The starting design was a 122-residue nanobody that sat against a helical face of its target, a (2Fe-2S) ferredoxin domain-containing protein from Eubacteriales. All structures and binding effects described here were computed, and none was measured in an experiment.

Target sequence: MRFKCGVRFCGGCNPRYDRGKALEKIKEHFKDRIEFSYAKEDVDYDILLVIGGCTNNCASFSQFNSRLGHITMWSENHIDRIIEELEATLLKES

Starting design: QVQLQESGGGSVQPGGSLTLSCAASGYPVSYLGTGWFRQAPGKENEGVAAIRGYTGKITYADSVKGRFTISRDNAKDTVYLRMNSLKPEDTAIYYCASGARGGLNAGYYDYWGQGTQVTVSS

Predicted complex (target, then binder):
Amino acid sequence: MRFKCGVRFCGGCNPRYDRGKALEKIKEHFKDRIEFSYAKEDVDYDILLVIGGCTNNCASFSQFNSRLGHITMWSENHIDRIIEELEATLLKES
Amino acid sequence: QVQLQESGGGSVQPGGSLTLSCAASGYPVSYLGTGWFRQAPGKENEGVAAIRGYTGKITYADSVKGRFTISRDNAKDTVYLRMNSLKPEDTAIYYCASGARGGLNAGYYDYWGQGTQVTVSS
Repeated sequence: MRFKCGVRFCGGCNPRYDRGKALEKIKEHFKDRIEFSYAKEDVDYDILLVIGGCTNNCASFSQFNSRLGHITMWSENHIDRIIEELEATLLKES
Repeated sequence: QVQLQESGGGSVQPGGSLTLSCAASGYPVSYLGTGWFRQAPGKENEGVAAIRGYTGKITYADSVKGRFTISRDNAKDTVYLRMNSLKPEDTAIYYCASGARGGLNAGYYDYWGQGTQVTVSS
């Protein structure tokens, strides 16, 4: 089973960066090592990626299930941290 | 298994130079952030320099700016710390570390090397 990451785009403000492109950069880095999909309440994920548009607090994500919790970004400058956090997680799981 | 091994430490006179190496194994070095930390006798760990994994963005402590240079060779899975204009205050055990979140906060780093001694004295 591939490592599953649920993606939650946070609403509530106009995004200050292209969140779709940010997600695509993250997905391209991981290729087939992580399965990214938009989060659904009836799916159990390994981790959640919460993508805010302008601040670290837009909408709730507590309705989604994950065994390892979540990581949050709200700027294009956070892509480094997100990739590093996911890589560190994969290393601990392997 | 993730492992980090420092090398290149030694004794030099004030004003001298050393280059430290941090060889990473068990993962591609560009997947995580890498930081250099130092601990002098009786003092807490101090972040010195760090390089981010994805973009290679670099951060230095104010105390070493202009004197120390961090760099990374992805083909060799090695991070370097070139230390110029060394002062007695730079005497410490130097550690490399890797992890997420980056920067100069030791608490953000999961994997640590064994340390290499740098001594600056006449």

Numbering ran sequentially along each chain, not by an antibody scheme. The binder's CDR2 met an acidic stretch of target helix: R52 formed a salt bridge with target E84 and lay against target D80, the G53 backbone hydrogen-bonded to that glutamate, and Y54 and T55 hydrogen-bonded to the aspartate. Binder Y54 also covered target I79 and I83.

In CDR1, Y31 rested on target H29, R33 and E87, L32 lay over target E84, E87 and A88, and the G33 backbone bonded to target E84. Binder V2 and Y27 met target L91. From CDR3, A100 touched target E84 and E85, and R101 touched target R81.

The first step swapped binder D to S at position 110 and Y to R at position 111, and predicted binding was much weaker. Both CDR3 residues had made glancing contacts, D110 with target A88 and K92, and Y111 with target L91 and K92. The variant could not be placed reliably. Removing a negative charge and adding a positive one near a lysine may have been unfavorable, though the two effects were not separated.

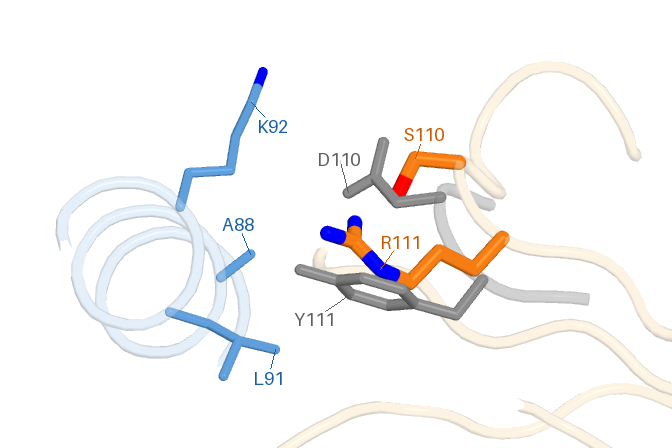
D to S at position 110 and Y to R at position 111 near target A88, L91 and K92, with old side chains gray, new ones orange and target residues blue. Only one of the repeated predictions is pictured each time, with dashes for its possible hydrogen bonds; the text goes by what most predictions agree on, which may be fewer bonds.

Swapping Y to R at position 27 and G to K at position 53 was predicted to be strongly deleterious. Binder Y27 had covered target L91 and G53 had bonded to target E84, but no dependable pose remained. Arginine is a poorer partner for leucine, and lysine may have crowded a close backbone approach. Either could have been responsible.

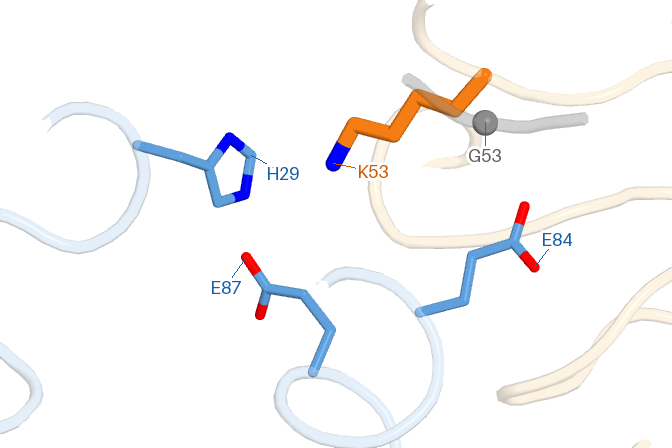
G to K at position 53, overlaid on the earlier pose, with target H29, E84 and E87.

With G to L at position 102, the design was far less likely to bind, by the model. This CDR3 glycine had only grazed target E84, and the variant's placement was uncertain. So small a contact did not explain the loss; the loop may have needed a conformation available mainly to glycine.

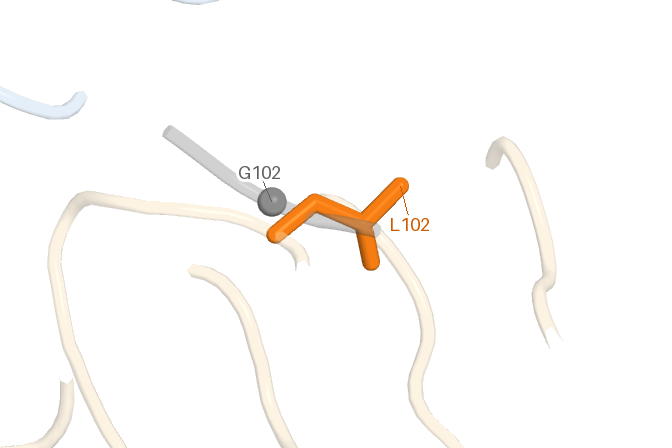
G to L at position 102, with no target residue near enough to draw.

The next step combined Y to M at position 31 with Y to G at position 54 and was predicted to weaken binding greatly. It removed one ring from target H29, R33 and E87 and another from target I79, D80 and I83. No convincing complex emerged, plausibly because too much contact surface had gone.

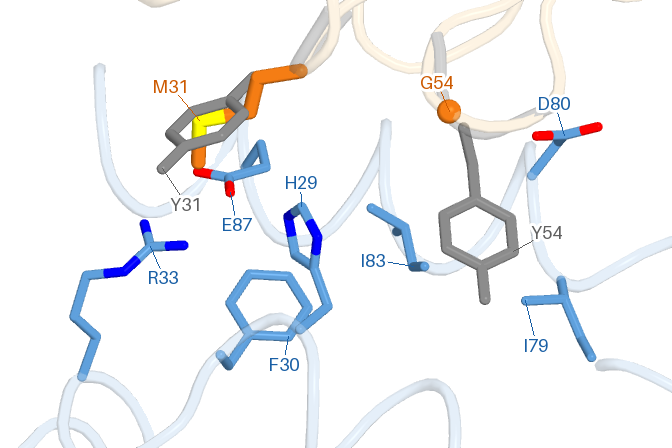
Y to M at position 31 and Y to G at position 54, overlaid on the earlier pose, with target H29, R33, I79, D80, I83 and E87.

A single swap, Y to T at position 31, made predicted binding much weaker. The binder no longer had a well-defined position. Short, branched threonine probably could not span target H29, R33 and E87 as the tyrosine had.

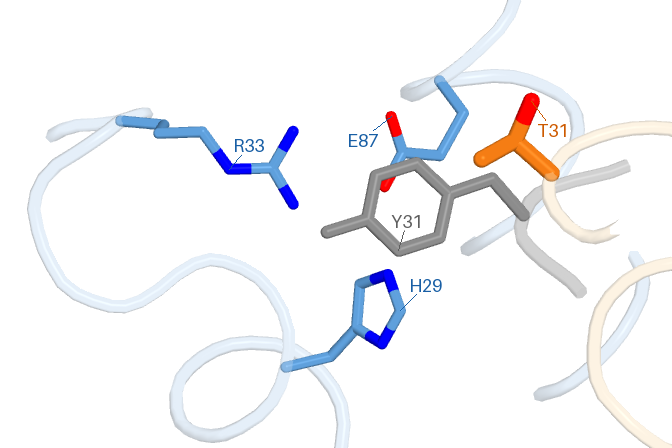
Y to T at position 31 beside target H29, R33 and E87.

Y to E at position 31 was predicted to be highly deleterious. Glutamate might in principle have paired with target R33, but no reliable pose supported this. It lacked the ring and may have been repelled by target E87.

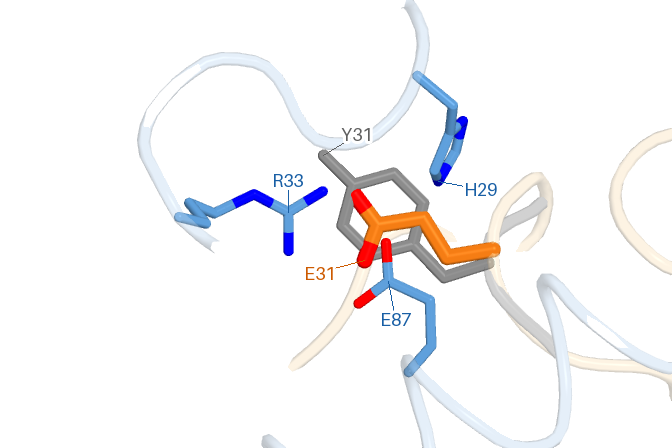
Y to E at position 31, overlaid on the earlier pose, with target H29, R33 and E87.

T to S at position 55 was predicted to strengthen binding, and this variant became the best design so far. Serine kept both the backbone and side-chain hydrogen bonds to target D80 while giving up threonine's packing against it. The hydroxyl appeared sufficient, and losing the methyl group may have eased the fit beside the carboxylate.

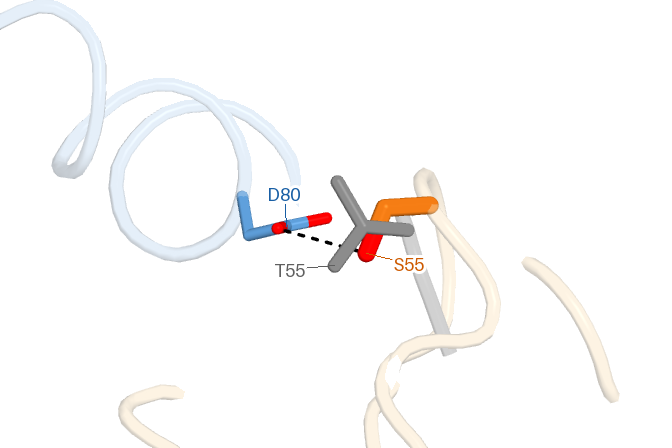
T to S at position 55 beside target D80.

With S55 carried forward, Y to N at position 31 and R to Y at position 52 left the design far less likely to bind, by the model. The swaps removed the ring near target H29, R33 and E87 and the charge that had paired with target E84. The binding arrangement became uncertain, and either loss could have contributed.

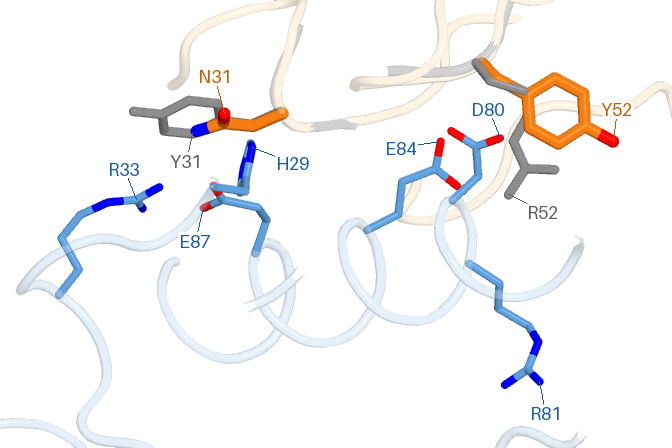
Y to N at position 31 and R to Y at position 52, overlaid on the earlier pose, with target H29, R33, D80, R81, E84 and E87.

After Y to D at position 27 and Y to S at position 111, predicted binding was far weaker. Both tyrosines had bordered target L91, the first closely and the second lightly. The variant found no trustworthy pose, perhaps because small polar side chains left that leucine poorly covered.

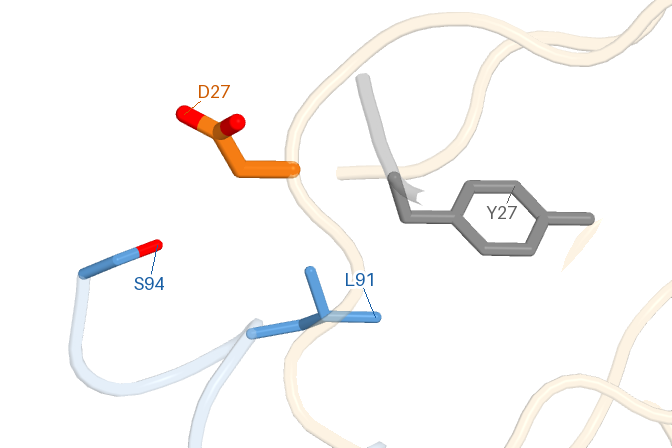
Y to D at position 27, overlaid on the earlier pose, with target L91 and S94.

Y to H at position 31 together with Y to W at position 111 was predicted to be beneficial, and both joined S55 in the best design so far. Binder H31 gave up the contacts with target H29 and R33 but stayed against target E87 and gained a hydrogen bond to it. Binder W111 settled onto target A88, L91 and K92, where tyrosine had merely brushed the last two. Its neighbor D110 now lay against target K92 and formed a salt bridge with it. The larger ring probably seated this end of CDR3 more fully, although the step did not isolate either swap.

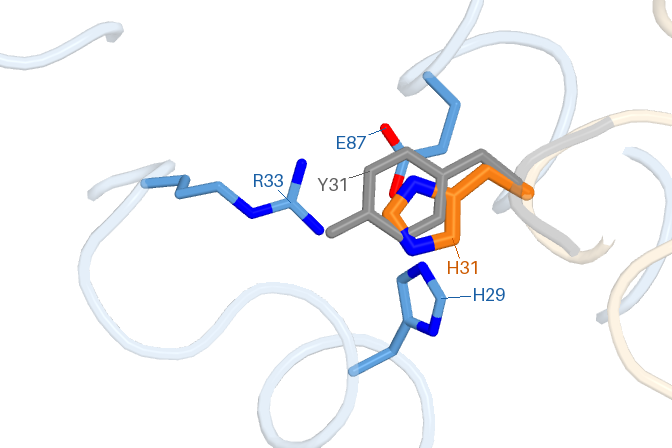
Y to H at position 31 beside target H29, R33 and E87.

G to N at position 53 was predicted to weaken binding sharply. The glycine backbone had bonded to target E84, and with asparagine the complex was poorly defined. As with the earlier lysine, there may have been no room for a side chain so near the helix.

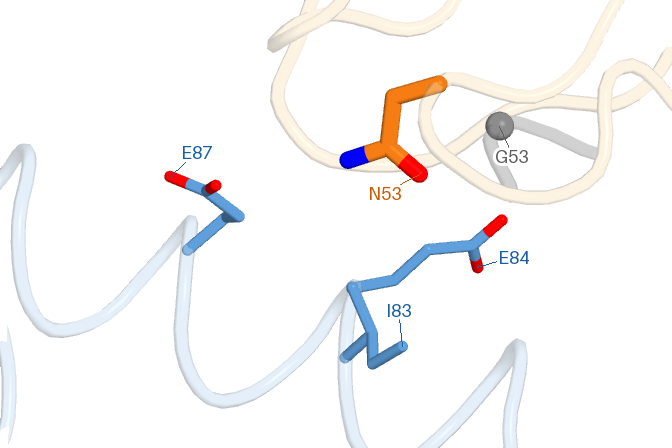
G to N at position 53 beside target I83, E84 and E87.

Reverting S to T at position 55 and W to Y at position 111 was predicted to be strongly deleterious. Binder T55 kept the hydrogen bonds to target D80 and regained its packing there. Binder Y111 reached only target L91, while binder L32 lost contact with that leucine and binder D110 no longer nestled against target K92. The shrunken patch suggested a role for tryptophan, but threonine had also been the less favored residue at position 55. H31 alone did not preserve the predicted gain.

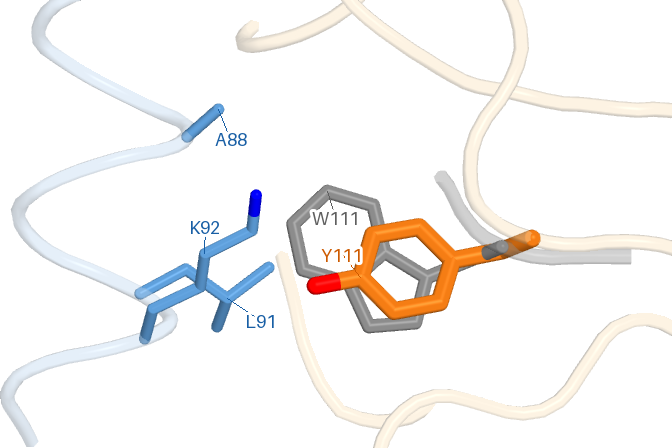
W to Y at position 111 beside target A88, L91 and K92.

Pairing R to A at position 52 with D to T at position 110 made the design much less likely to bind, by the model. The original residues had formed salt bridges with target E84 and K92, respectively. Without them no credible pose was found, consistent with a need for one or both charge pairs.

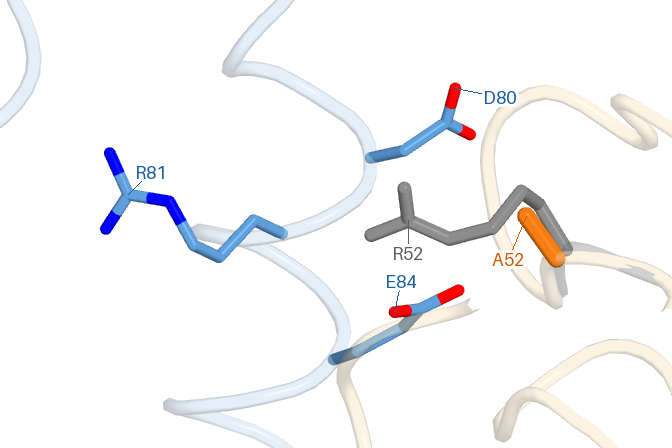
R to A at position 52, overlaid on the earlier pose, with target D80, R81 and E84.

For G to K at position 102, predicted binding was much weaker. Glycine had skimmed target E84, yet lysine made no lasting target contact despite its complementary charge. The adjacent binder R101 also lost its packing against target R81, suggesting that the swap disturbed the loop.

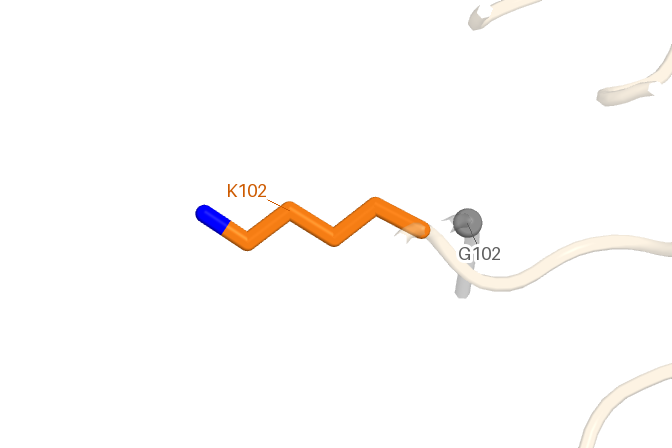
G to K at position 102, with no target residue within drawing range.

R to N at position 52 was predicted to weaken binding severely. Arginine had lain along target D80 and paired with target E84, whereas the variant could not be positioned with confidence. This step isolated position 52 and suggested that its length, its charge or both mattered, in keeping with the tyrosine and alanine variants.

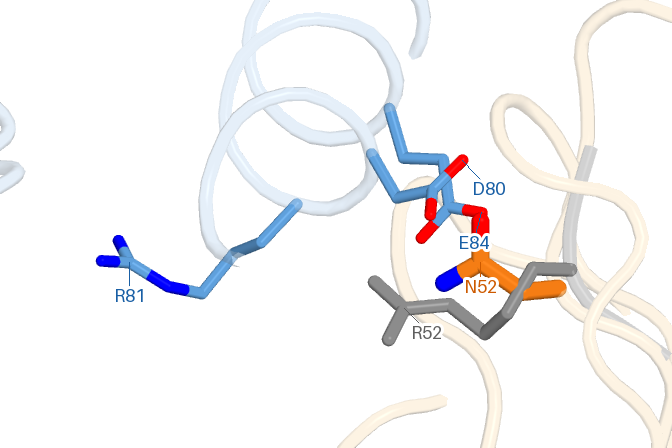
R to N at position 52, overlaid on the earlier pose, with target D80, R81 and E84.

Y to F at position 54 with G to R at position 102 was predicted to be highly deleterious. Binder Y54 had covered target I79, D80 and I83, and G102 had lightly touched target E84; the variant had no reliable placement. Phenylalanine kept the ring, and the other replacements of G102 had fared badly, so arginine was the likelier cause. A role for the tyrosine hydroxyl was not excluded.

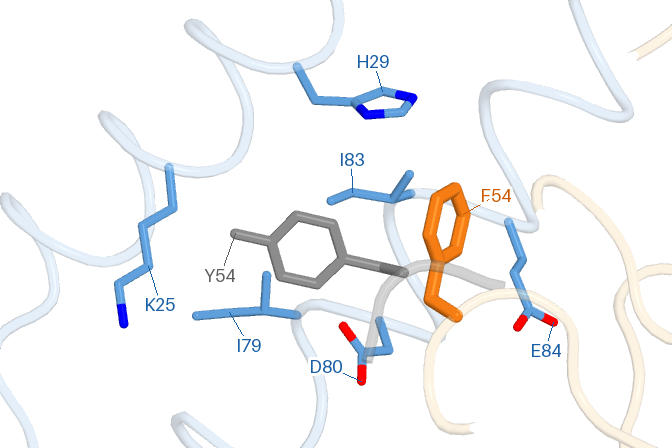
Y to F at position 54 among target K25, H29, I79, D80, I83 and E84.

With W to M at position 111, the design was far less likely to bind, by the model. Tryptophan had spanned target A88, L91 and K92, and methionine gave no well-supported complex. Hydrophobicity alone seemed insufficient, and the broad, rigid ring probably mattered.

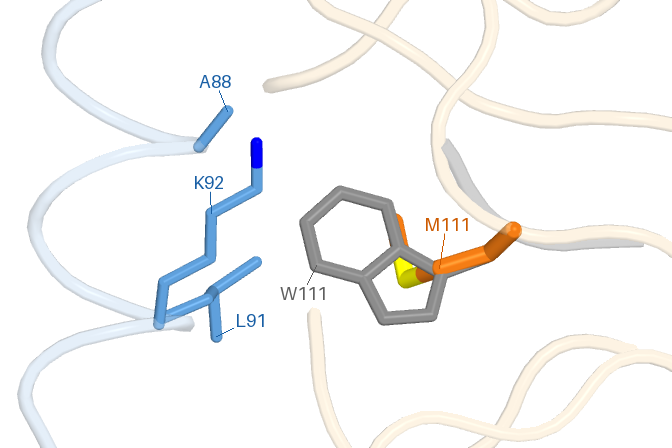
W to M at position 111, overlaid on the earlier pose, with target A88, L91 and K92.

The best design overall carried Y to H at position 31, T to S at position 55 and Y to W at position 111. Its predicted binding was much stronger than that of the starting design, and its interface was modelled with moderate confidence.

Final design: QVQLQESGGGSVQPGGSLTLSCAASGYPVSHLGTGWFRQAPGKENEGVAAIRGYSGKITYADSVKGRFTISRDNAKDTVYLRMNSLKPEDTAIYYCASGARGGLNAGYYDWWGQGTQVTVSS

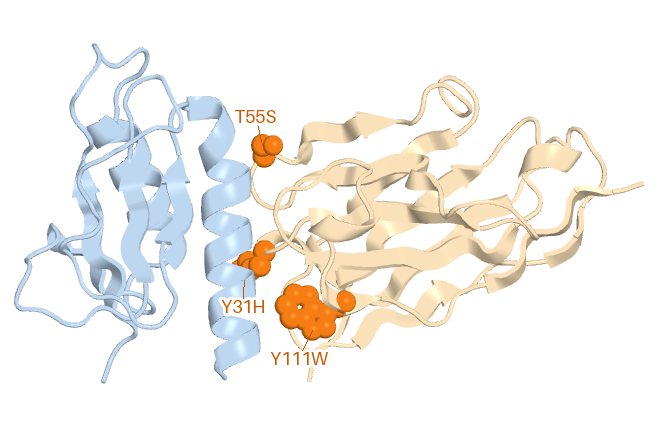
The whole final complex, with the target pale blue, the binder pale orange and the side chains that differ from the start as orange spheres.

Taken together, the predictions favored a binder that matched the changing chemistry along the target helix. Over the acidic stretch, this meant a long positive side chain at position 52 for target E84, a small hydroxyl at position 55 for target D80, and a ring at position 31, where histidine could hydrogen-bond to target E87. Binder Y54 covered target I79 and I83, and binder R101 paired with target E85 in the final complex, although neither was tested alone. Around target A88, L91 and K92, the predictions favored tryptophan at position 111, with an acidic residue at position 110 for the lysine and binder V2, Y27 and L32 around the leucine. They disfavored replacing glycine at position 53 or 102, losing the ring at position 31, removing the charge at position 52, and putting smaller or more polar side chains against target L91.